Biochemist: The starting design is an antibody Fv against a heavy-metal-associated domain-containing protein from Salinibacter.

Target: MSQDASGESTTPASFQQVVLRVEGMTCAACPKTVRTSLEGVEGVYSAKATFKPPEAVVRFDPDKVSVEDLTTATKNAGFPSQPKNSS

Starting design: VH: EVQLQESGPSLVKPSQTLSLTCSVTGDSVRKKGASWIRKFPGNKLEYMGYITSKLKTYYHPSLKSRISITRDTSKNQHYLQLSSVTTEDTATYYCANSNLRYWGEGTLVTVSA VL: DIVLTQSPATLSVTPGDSVSLSCRASQSIGDALHWYQQKSHESPRLLIKYTDDLESGIPSRFSGSGSGTDFTLSINSVETEDFGMYFCQQIERKPETFGGGTKLEIK

Predicted starting complex, target first:
């Protein structure tokens, strides 16, 4: 999707989606903290976090933020995470 | 609380360069980028472009030859320059944060001879 | 560029009415549509992200639905502070574009 392109029919996508597996979510209020930490990152359009499963779904502009920026934000909030599709 | 405020001339003559400043309080332009949007008479909105905290820029293709978005971290400001203006550039200009959650108040710029 | 067509251009209602505003995209944008409100003499305010994700601090009387090319912003029981302009924005592809707006006005 993010391949370099020219011409009218090959415009770049404005966002990507990643699912993060989030560690340390042991409370009902933890998803709100995770969501807030992700929403504070430049270039994040939306974040949703759940307790069951302990995941966050993030939509972000890859021009502005990397997946590493997202996992750093959750780690700094006390909730280390990694991309779910990293296998 | 994040606040953005546009400033600059309200009247610019055709062929001149429009220069606007976005002053940011409650956040750091070193860590956060900004976007520029304008609203034409008749309520048409145009996303003009952005600059990221890592100095990556994006410009609307129709403006790419005449637009520049920059920042000054010591003043905590972003800047818009639009060269070779015409009356078609008359609009209210807004700066906003990267995800358009926080917008400045907007400043009307009229291009007239 | 992806063109967004909003209808109606103007919608006149009495406070307490429930209304729906339409945004139609010239090609599929999945769910990548945001909604903004702009009241008189104010800057735009983000209401809804990605079709139906209500922004923090926005009243629950606002909701969104749709997918692909057809999207709807619904306001249940319009309040006097809701009058103003409403814009949709697609963020599926750059350049990100806005609709022409719907003016919600008091009847």
């Amino acid at each position: 999707m993010s391949q370099d392109a020219s011409g009218e029919s090959t415009t770049p996508a404005s966002f990507q989606q990643v699912v993060l597996r989030v560690e340390g979510m042991t409370c009902a209020a933890c998803p709100k903290t995770v969501r807030t930490s992700l929403e504070g990152v430049e270039g994040v359009y939306s974040a949703k976090a759940t307790f069951k499963p302990p995941e966050a779904v993030v939509r972000f502009d890859p021009d502005k933020v990397s997946v590493e920026d997202l996992t750093t934000a959750t780690k700094n909030a006390g909730f280390p995470s990694q991309p779910k599709n990293s296998s | 609380e994040v606040q953005l405020q546009e400033s600059g001339p309200s009247l610019v003559k055709p062929s001149q360069t429009l220069s606007l400043t976005c002053s940011v309080t409650g956040d750091s332009v070193r860590k956060k980028g900004a976007s520029w949007i304008r609203k034409f008479p008749g309520n048409k909105l145009e996303y003009m472009g952005y600059i990221t905290s890592k100095l990556k820029t994006y410009y609307h293709p129709s403006l790419k030859s005449r637009i520049s978005i920059t920042r000054d971290t010591s003043k905590n400001q972003h800047y818009l320059q639009l060269s070779s203006v015409t009356t078609e550039d008359t609009a209210t200009y807004y700066c906003a944060n990267s995800n358009l959650r926080y917008w400045g108040e907007g400043t009307l710029v009229t291009v007239s001879a | 560029d992806i063109v967004l067509t909003q209808s109606p251009a103007t919608l006149s209602v009495t406070p307490g009415d429930s209304v729906s505003l339409s945004c139609r995209a010239s090609q599929s944008i999945g769910d990548a549509l945001h909604w903004y409100q702009q009241k008189s003499h104010e800057s735009p305010r983000l209401l809804i992200k990605y079709t139906d994700d209500l922004e923090s601090g926005i009243p629950s009387r606002f909701s969104g639905s749709g997918s692909g090319t057809d999207f709807t912003l619904s306001i249940n029981s319009v309040e006097t502070e809701d009058f103003g302009m409403y814009f949709c924005q697609q963020i599926e592809r750059k350049p990100e574009t806005f609709g022409g707006g719907t003016k919600l006005e008091i009847k």

How does the antibody sit?

Structural biologist: Every structure and effect on binding here is a computational prediction, not a measurement. Numbering is sequential along each chain, and antibody residues are marked heavy or light.

The heavy chain covers a largely acidic patch. Heavy Gly33, Ser53 and Ser98 hydrogen-bond to target Glu42, while heavy Lys54 and Lys56 form salt bridges with target Asp69 and Asp63, respectively. Light Tyr50 lies against target strand residues Phe15, Tyr45, Ser46 and Arg59. CDR-L3 follows the target from Thr11 to Ser14, with light Lys94 reaching target Asp61 and Asp63. Each variant is compared with the parent, meaning the best design so far.

Biochemist: True or false: the light D53Y variant is predicted to bind less tightly than the parent.

Structural biologist: True, so the parent stays. In CDR-L2, light Asp53 only grazes target Ser46 and Lys48. Tyrosine packs against both, and light Lys49 gains a hydrogen bond to the backbone of target Tyr45. Those gains don't explain the decline, though a negative charge near target Lys48 may be worth more than extra packing.

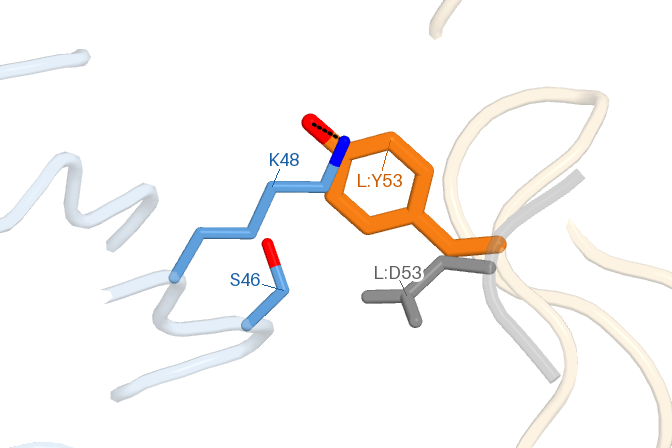
Light D53Y beside target Ser46 and Lys48, with the old side chain gray, the new one orange and target residues blue. The close-ups each come from a single predicted structure, whose polar contacts are dashed; the text goes by what most predictions agree on, which may be fewer bonds.

Biochemist: Claim: heavy K56D with light A32T/Y50R is a better predicted binder than the parent. Agree or disagree?

Structural biologist: Disagree; it is predicted to bind far worse and is dropped. In the parent, heavy Lys56 pairs with target Asp63, light Ala32 touches target Phe15, and light Tyr50 covers the strands. The variant cannot be placed reliably. An acid near target Asp63 and an arginine near target Arg59 could both be repelled, but their effects can't be separated.

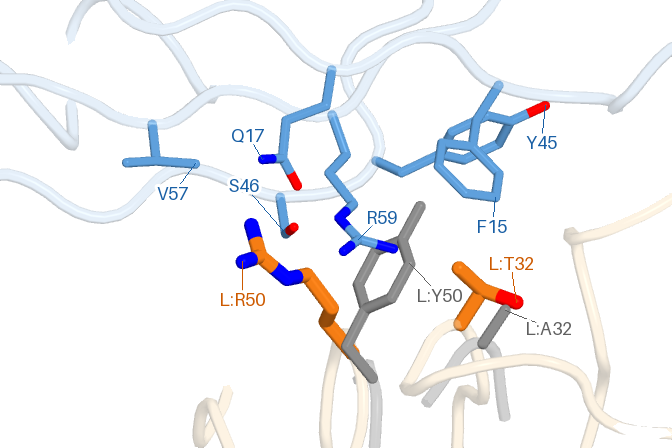
Light A32T/Y50R with target Phe15, Tyr45, Ser46 and Arg59.

Biochemist: What's light K94D likely to do to binding?

Structural biologist: Diminish it greatly, by the prediction, so the lysine stays. Light Lys94 hydrogen-bonds through its backbone to target Pro12 and Ser14, and its side chain pairs with target Asp61 and Asp63. No dependable pose emerges with aspartate, which presumably turns that attraction into repulsion.

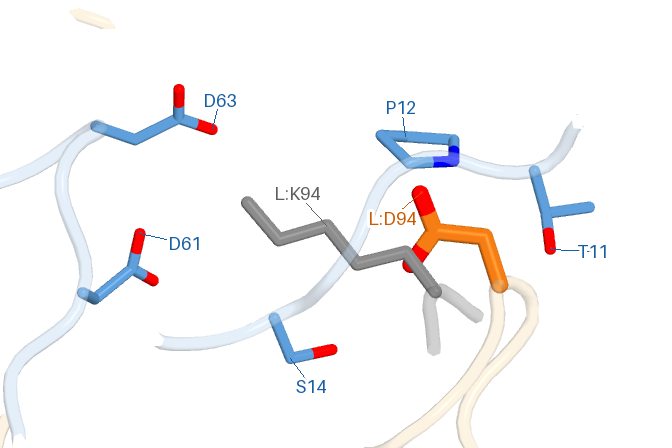
Light K94D laid onto the parent's pose, with target Pro12, Ser14, Asp61 and Asp63.

Biochemist: Does light D31E improve predicted binding, or is it a liability?

Structural biologist: Neither; it's about neutral and isn't kept. Light Asp31 in CDR-L1 forms a salt bridge with target Arg59, which the longer glutamate only brushes. Light Tyr50 also loses its packing against target Tyr45 and Ser46. New salt bridges may compensate, from light Lys49 to target Glu39 and from light Asp52 to target Lys48, although light Asp53 now lies near the like-charged target Glu39.

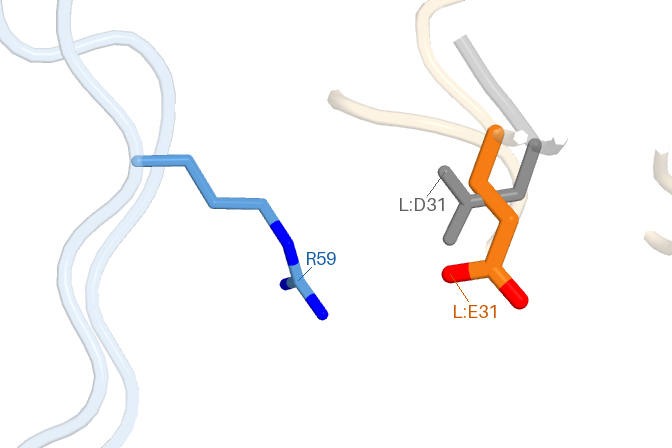
Light D31E beside target Arg59.

Biochemist: True or false: the light K94W variant is expected to bind less tightly than the parent.

Structural biologist: True, by a wide margin, and it is set aside. Its placement is too uncertain to describe new contacts. Tryptophan offers a broad surface but no charge for target Asp61 and Asp63. Together with the aspartate result, this suggests the site needs lysine's positive charge, and perhaps its slender shape.

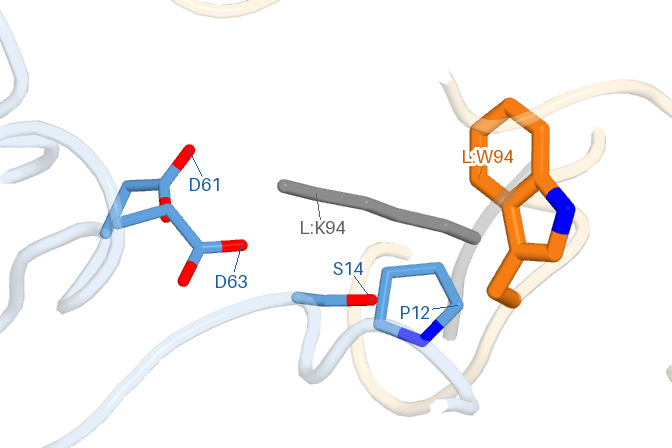
Light K94W with target Pro12, Ser14, Asp61 and Asp63.

Biochemist: Claim: heavy S53D with light D31G/D52N binds better than the parent. Agree or disagree?

Structural biologist: Disagree; computed binding is about equal, so the parent stands. Heavy position 53 loses its hydrogen bonds to target Glu42, light position 31 loses its bridge to target Arg59, and light position 52 has no stable contact either way. Light Tyr50 and Arg93 also lose some packing. Meanwhile, heavy Tyr47 gains a hydrogen bond to target Lys64, and light Lys49 pairs with target Glu39, though light Asp53 nears that acid too. The gains may offset the losses.

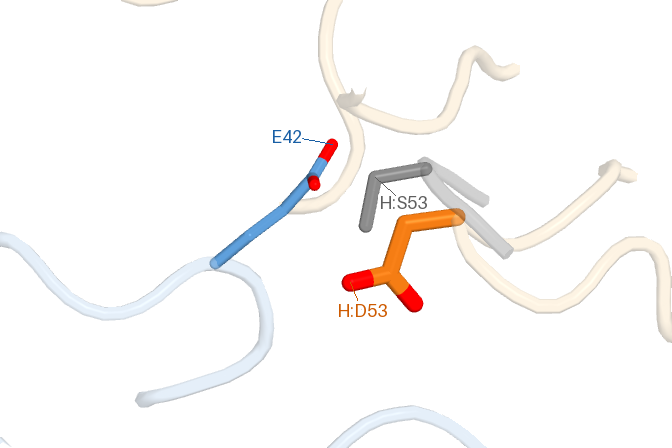
Heavy S53D beside target Glu42.

Biochemist: What's heavy Y50Q/S53R with light D31E likely to do?

Structural biologist: Sharply reduce predicted binding, so none is retained. In the parent, heavy Tyr50 hydrogen-bonds to target Asp63 and rests against target Lys64, heavy Ser53 bonds to target Glu42, and light Asp31 pairs with target Arg59. The variant has no trustworthy pose. Since light D31E alone is about neutral, suspicion falls on the lost ring or the bulky arginine in CDR-H2, but neither is isolated.

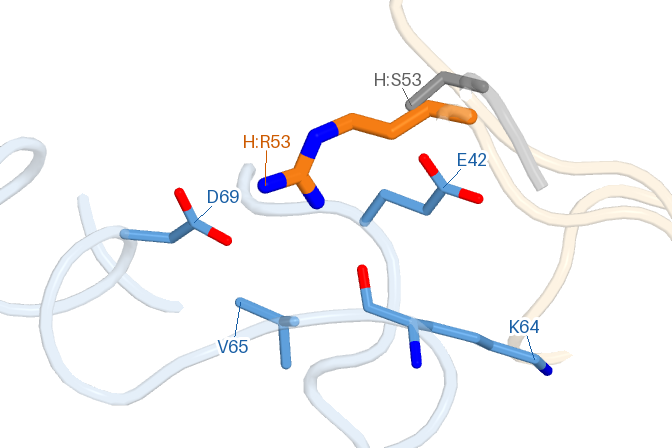
Heavy S53R laid onto the parent's pose, with target Glu42, Lys64, Val65 and Asp69.

Biochemist: Does heavy K56N with light Y50T/K94I improve binding, or is it a liability?

Structural biologist: It's a large predicted liability and is discarded. The substitutions remove the heavy Lys56 and light Lys94 charges facing target Asp63, along with the light Tyr50 ring over the strands. How this variant would sit is unresolved. Losing light Lys94 could be enough, judging by the single substitutions there, but the others may contribute.

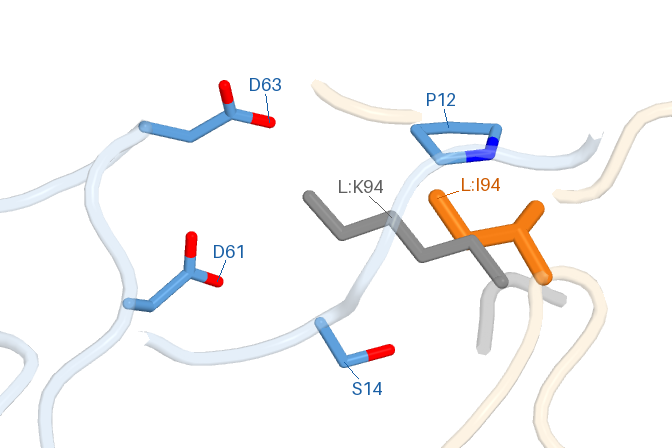
Light K94I laid onto the parent's pose, with target Pro12, Ser14, Asp61 and Asp63.

Biochemist: True or false: the heavy G33K variant has weaker modelled binding than the parent.

Structural biologist: True, so glycine stays. Heavy Gly33 in CDR-H1 uses its backbone to hydrogen-bond to target Glu42. Lysine would complement that acid in charge, yet the variant has no well-defined pose. There may be no room for a long side chain where the backbone comes so close.

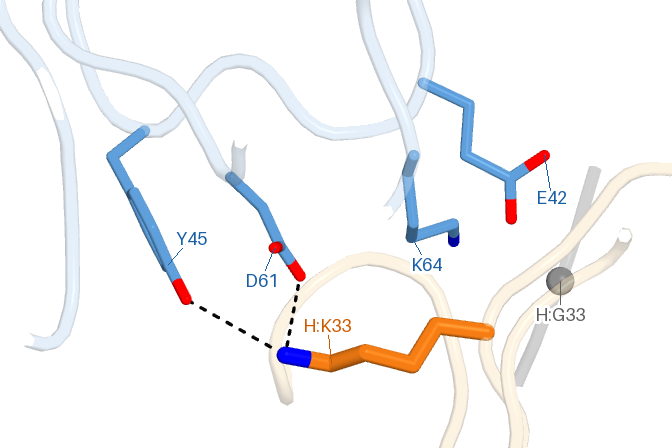
Heavy G33K with target Glu42, Tyr45, Asp61 and Lys64.

Biochemist: Claim: heavy K32N with light I91S/K94I is a better binder than the parent. Agree or disagree?

Structural biologist: Disagree; predicted binding is much worse, and the parent is unchanged. Heavy Lys32 bonds to the backbone of target Gly40 and lies against target Glu42, while light Ile91 packs against target Tyr45. Shorter polar residues could give up that packing, though the variant's contacts can't be established. Isoleucine cannot replace the salt bridges of light Lys94, again a plausible but unisolated cause.

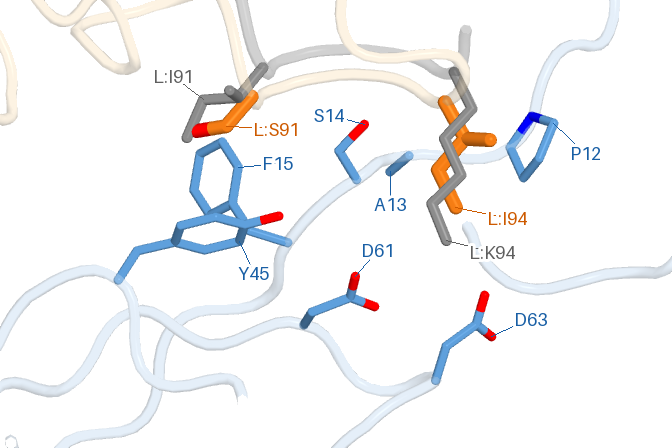
Light I91S/K94I laid onto the parent's pose, with target Ser14, Phe15, Tyr45, Asp61 and Asp63.

Biochemist: What's heavy S98Y likely to do to binding?

Structural biologist: It is expected to weaken it, so serine remains. Heavy Ser98 in CDR-H3 hydrogen-bonds to target Glu42 and, through its backbone, to target Lys64. Tyrosine still touches that glutamate but trades those bonds for one to the backbone of target Glu39. Light Lys49 gains a bridge to target Glu39, while heavy Tyr50 loses its bond to target Asp63. The ring seems to disturb a closely fitted polar network.

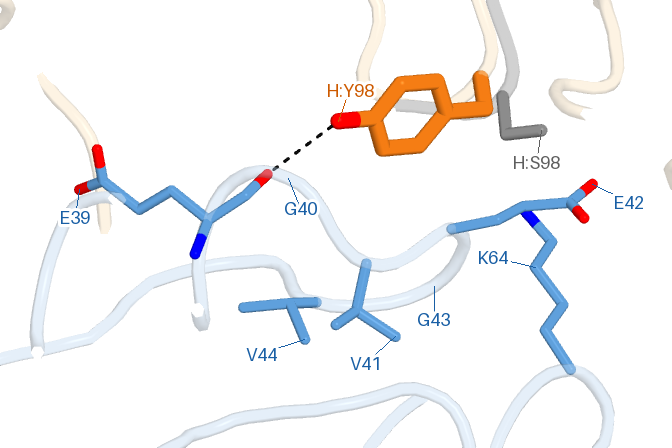
Heavy S98Y with target Glu39, Glu42, Gly43 and Lys64.

Biochemist: Does heavy Y58R improve binding, or is it a liability?

Structural biologist: It improves predicted binding, and this variant becomes the parent. Heavy Tyr58 in CDR-H2 makes no consistent contact, whereas arginine forms a salt bridge with target Asp63. Light Lys94 gives up its own bridge to that aspartate. The exchange appears favorable, perhaps because it brings another positive charge to the acidic loop while light Lys94 still serves target Asp61.

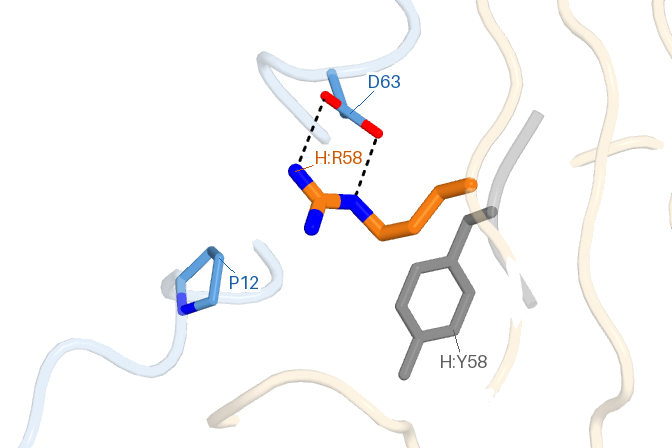
Heavy Y58R with target Pro12 and Asp63.

Biochemist: True or false: adding heavy K32H makes binding less tight than in this parent.

Structural biologist: False; it is predicted to bind more tightly and is carried forward. In this parent, heavy Lys32 only skims target Gly40 and Glu42. Histidine hydrogen-bonds to the glycine's backbone and packs against the glutamate. Heavy Ser98 also exchanges packing against target Glu42 for a bond to the backbone of target Gly43. A compact polar ring may fit this loop better than a flexible lysine.

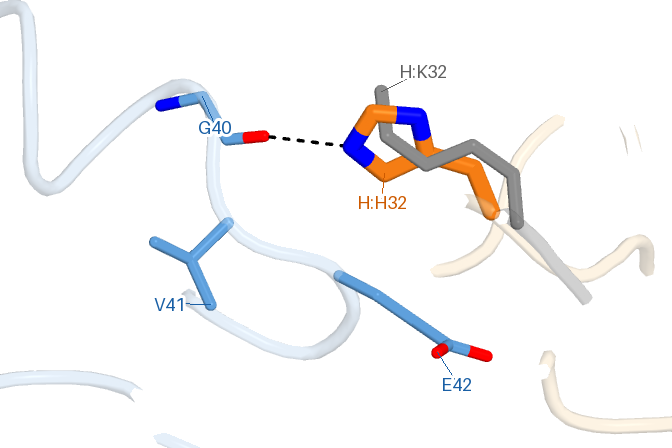
Heavy K32H with target Gly40, Val41 and Glu42.

Biochemist: Claim: heavy T52E/S53T with light Y50R binds better than the parent. Agree or disagree?

Structural biologist: Disagree; it is computed to bind far worse and is not adopted. In the parent, heavy Thr52 touches target Lys64, heavy Ser53 bonds to target Glu42, and light Tyr50 covers the strands. No convincing arrangement emerges for the variant. Light Y50R again replaces an aromatic ring with a positive charge near target Arg59, which may hurt, but the heavy substitutions could also be responsible.

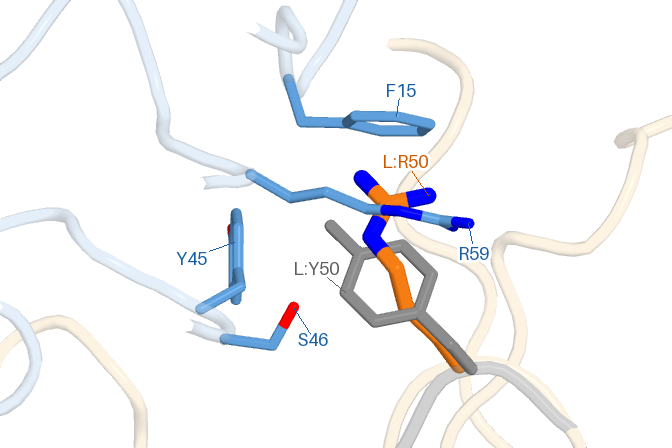
Light Y50R laid onto the parent's pose, with target Phe15, Tyr45, Ser46 and Arg59.

Biochemist: What's heavy K54R/N99T/R101K likely to do to binding?

Structural biologist: Enhance it, according to the prediction, so all three are kept. Heavy Arg54 preserves lysine's salt bridge with target Asp69. In CDR-H3, heavy Asn99 bonds to the backbone of target Val44 and touches target Tyr45; threonine, with its methyl group, loses the bond but packs along target Gly43, Val44 and Tyr45. Heavy position 101 has no lasting contact either way. Light Lys49 gains a bond to the backbone of target Tyr45, while light Lys94 nears the like-charged target Lys64. Broader packing may help, but no single substitution can take the credit.

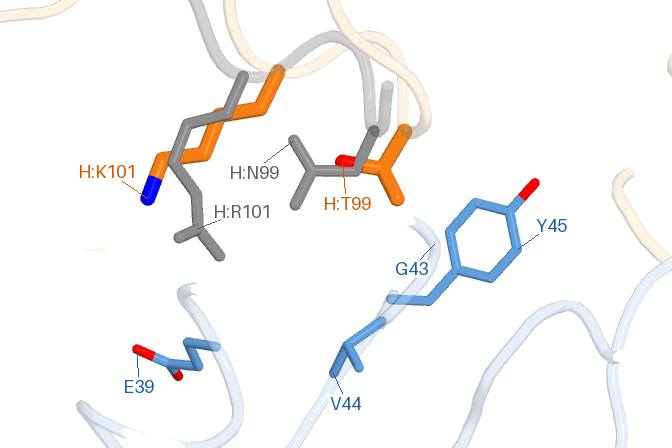
Heavy N99T/R101K with target Glu39, Gly43, Val44 and Tyr45.

Biochemist: Which design is best overall?

Structural biologist: The one carrying heavy K32H/K54R/Y58R/N99T/R101K and the original light chain. Its predicted binding is far better than the starting design's, and its interface is modelled with confidence.

Final design: VH: EVQLQESGPSLVKPSQTLSLTCSVTGDSVRKHGASWIRKFPGNKLEYMGYITSRLKTRYHPSLKSRISITRDTSKNQHYLQLSSVTTEDTATYYCANSTLKYWGEGTLVTVSA VL: DIVLTQSPATLSVTPGDSVSLSCRASQSIGDALHWYQQKSHESPRLLIKYTDDLESGIPSRFSGSGSGTDFTLSINSVETEDFGMYFCQQIERKPETFGGGTKLEIK

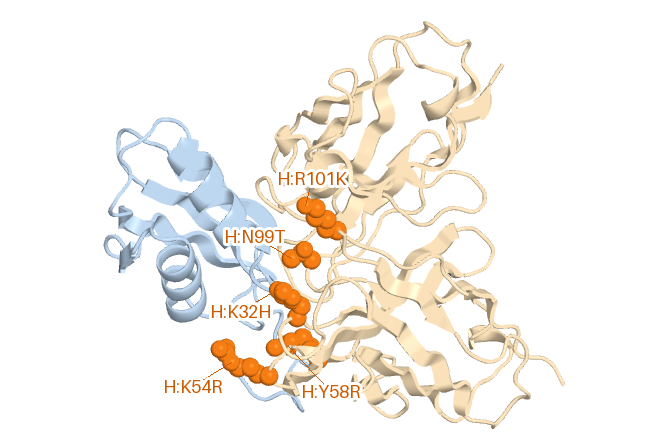
The whole final complex, with the target pale blue, the binder pale orange and side chains that differ from the start as orange spheres.

Biochemist: So what does this target want from a binder?

Structural biologist: The predictions favor long, positive side chains facing its aspartates: light Lys94 at target Asp61, heavy Lys56 and Arg58 at target Asp63, and heavy Arg54 or lysine at target Asp69. Of these, light Lys94 and heavy Arg58 have the support of single substitutions.

Around target Glu42, they favor a compact polar ring at heavy His32 and small residues at heavy Gly33 and Ser98. Light Tyr50 and Ile91 supply aromatic and aliphatic packing against target Phe15 and Tyr45, with heavy Thr99 alongside, though the evidence for those comes from combined substitutions. The salt bridge from light Asp31 appears replaceable.

They disfavor acidic or hydrophobic replacements for light Lys94, bulk at heavy positions 33 and 98, and probably loss of the light Tyr50 ring. They also prefer light Asp53, which pairs with target Lys48 in the final design, to a tyrosine there, so extra packing alone does not guarantee better predicted binding.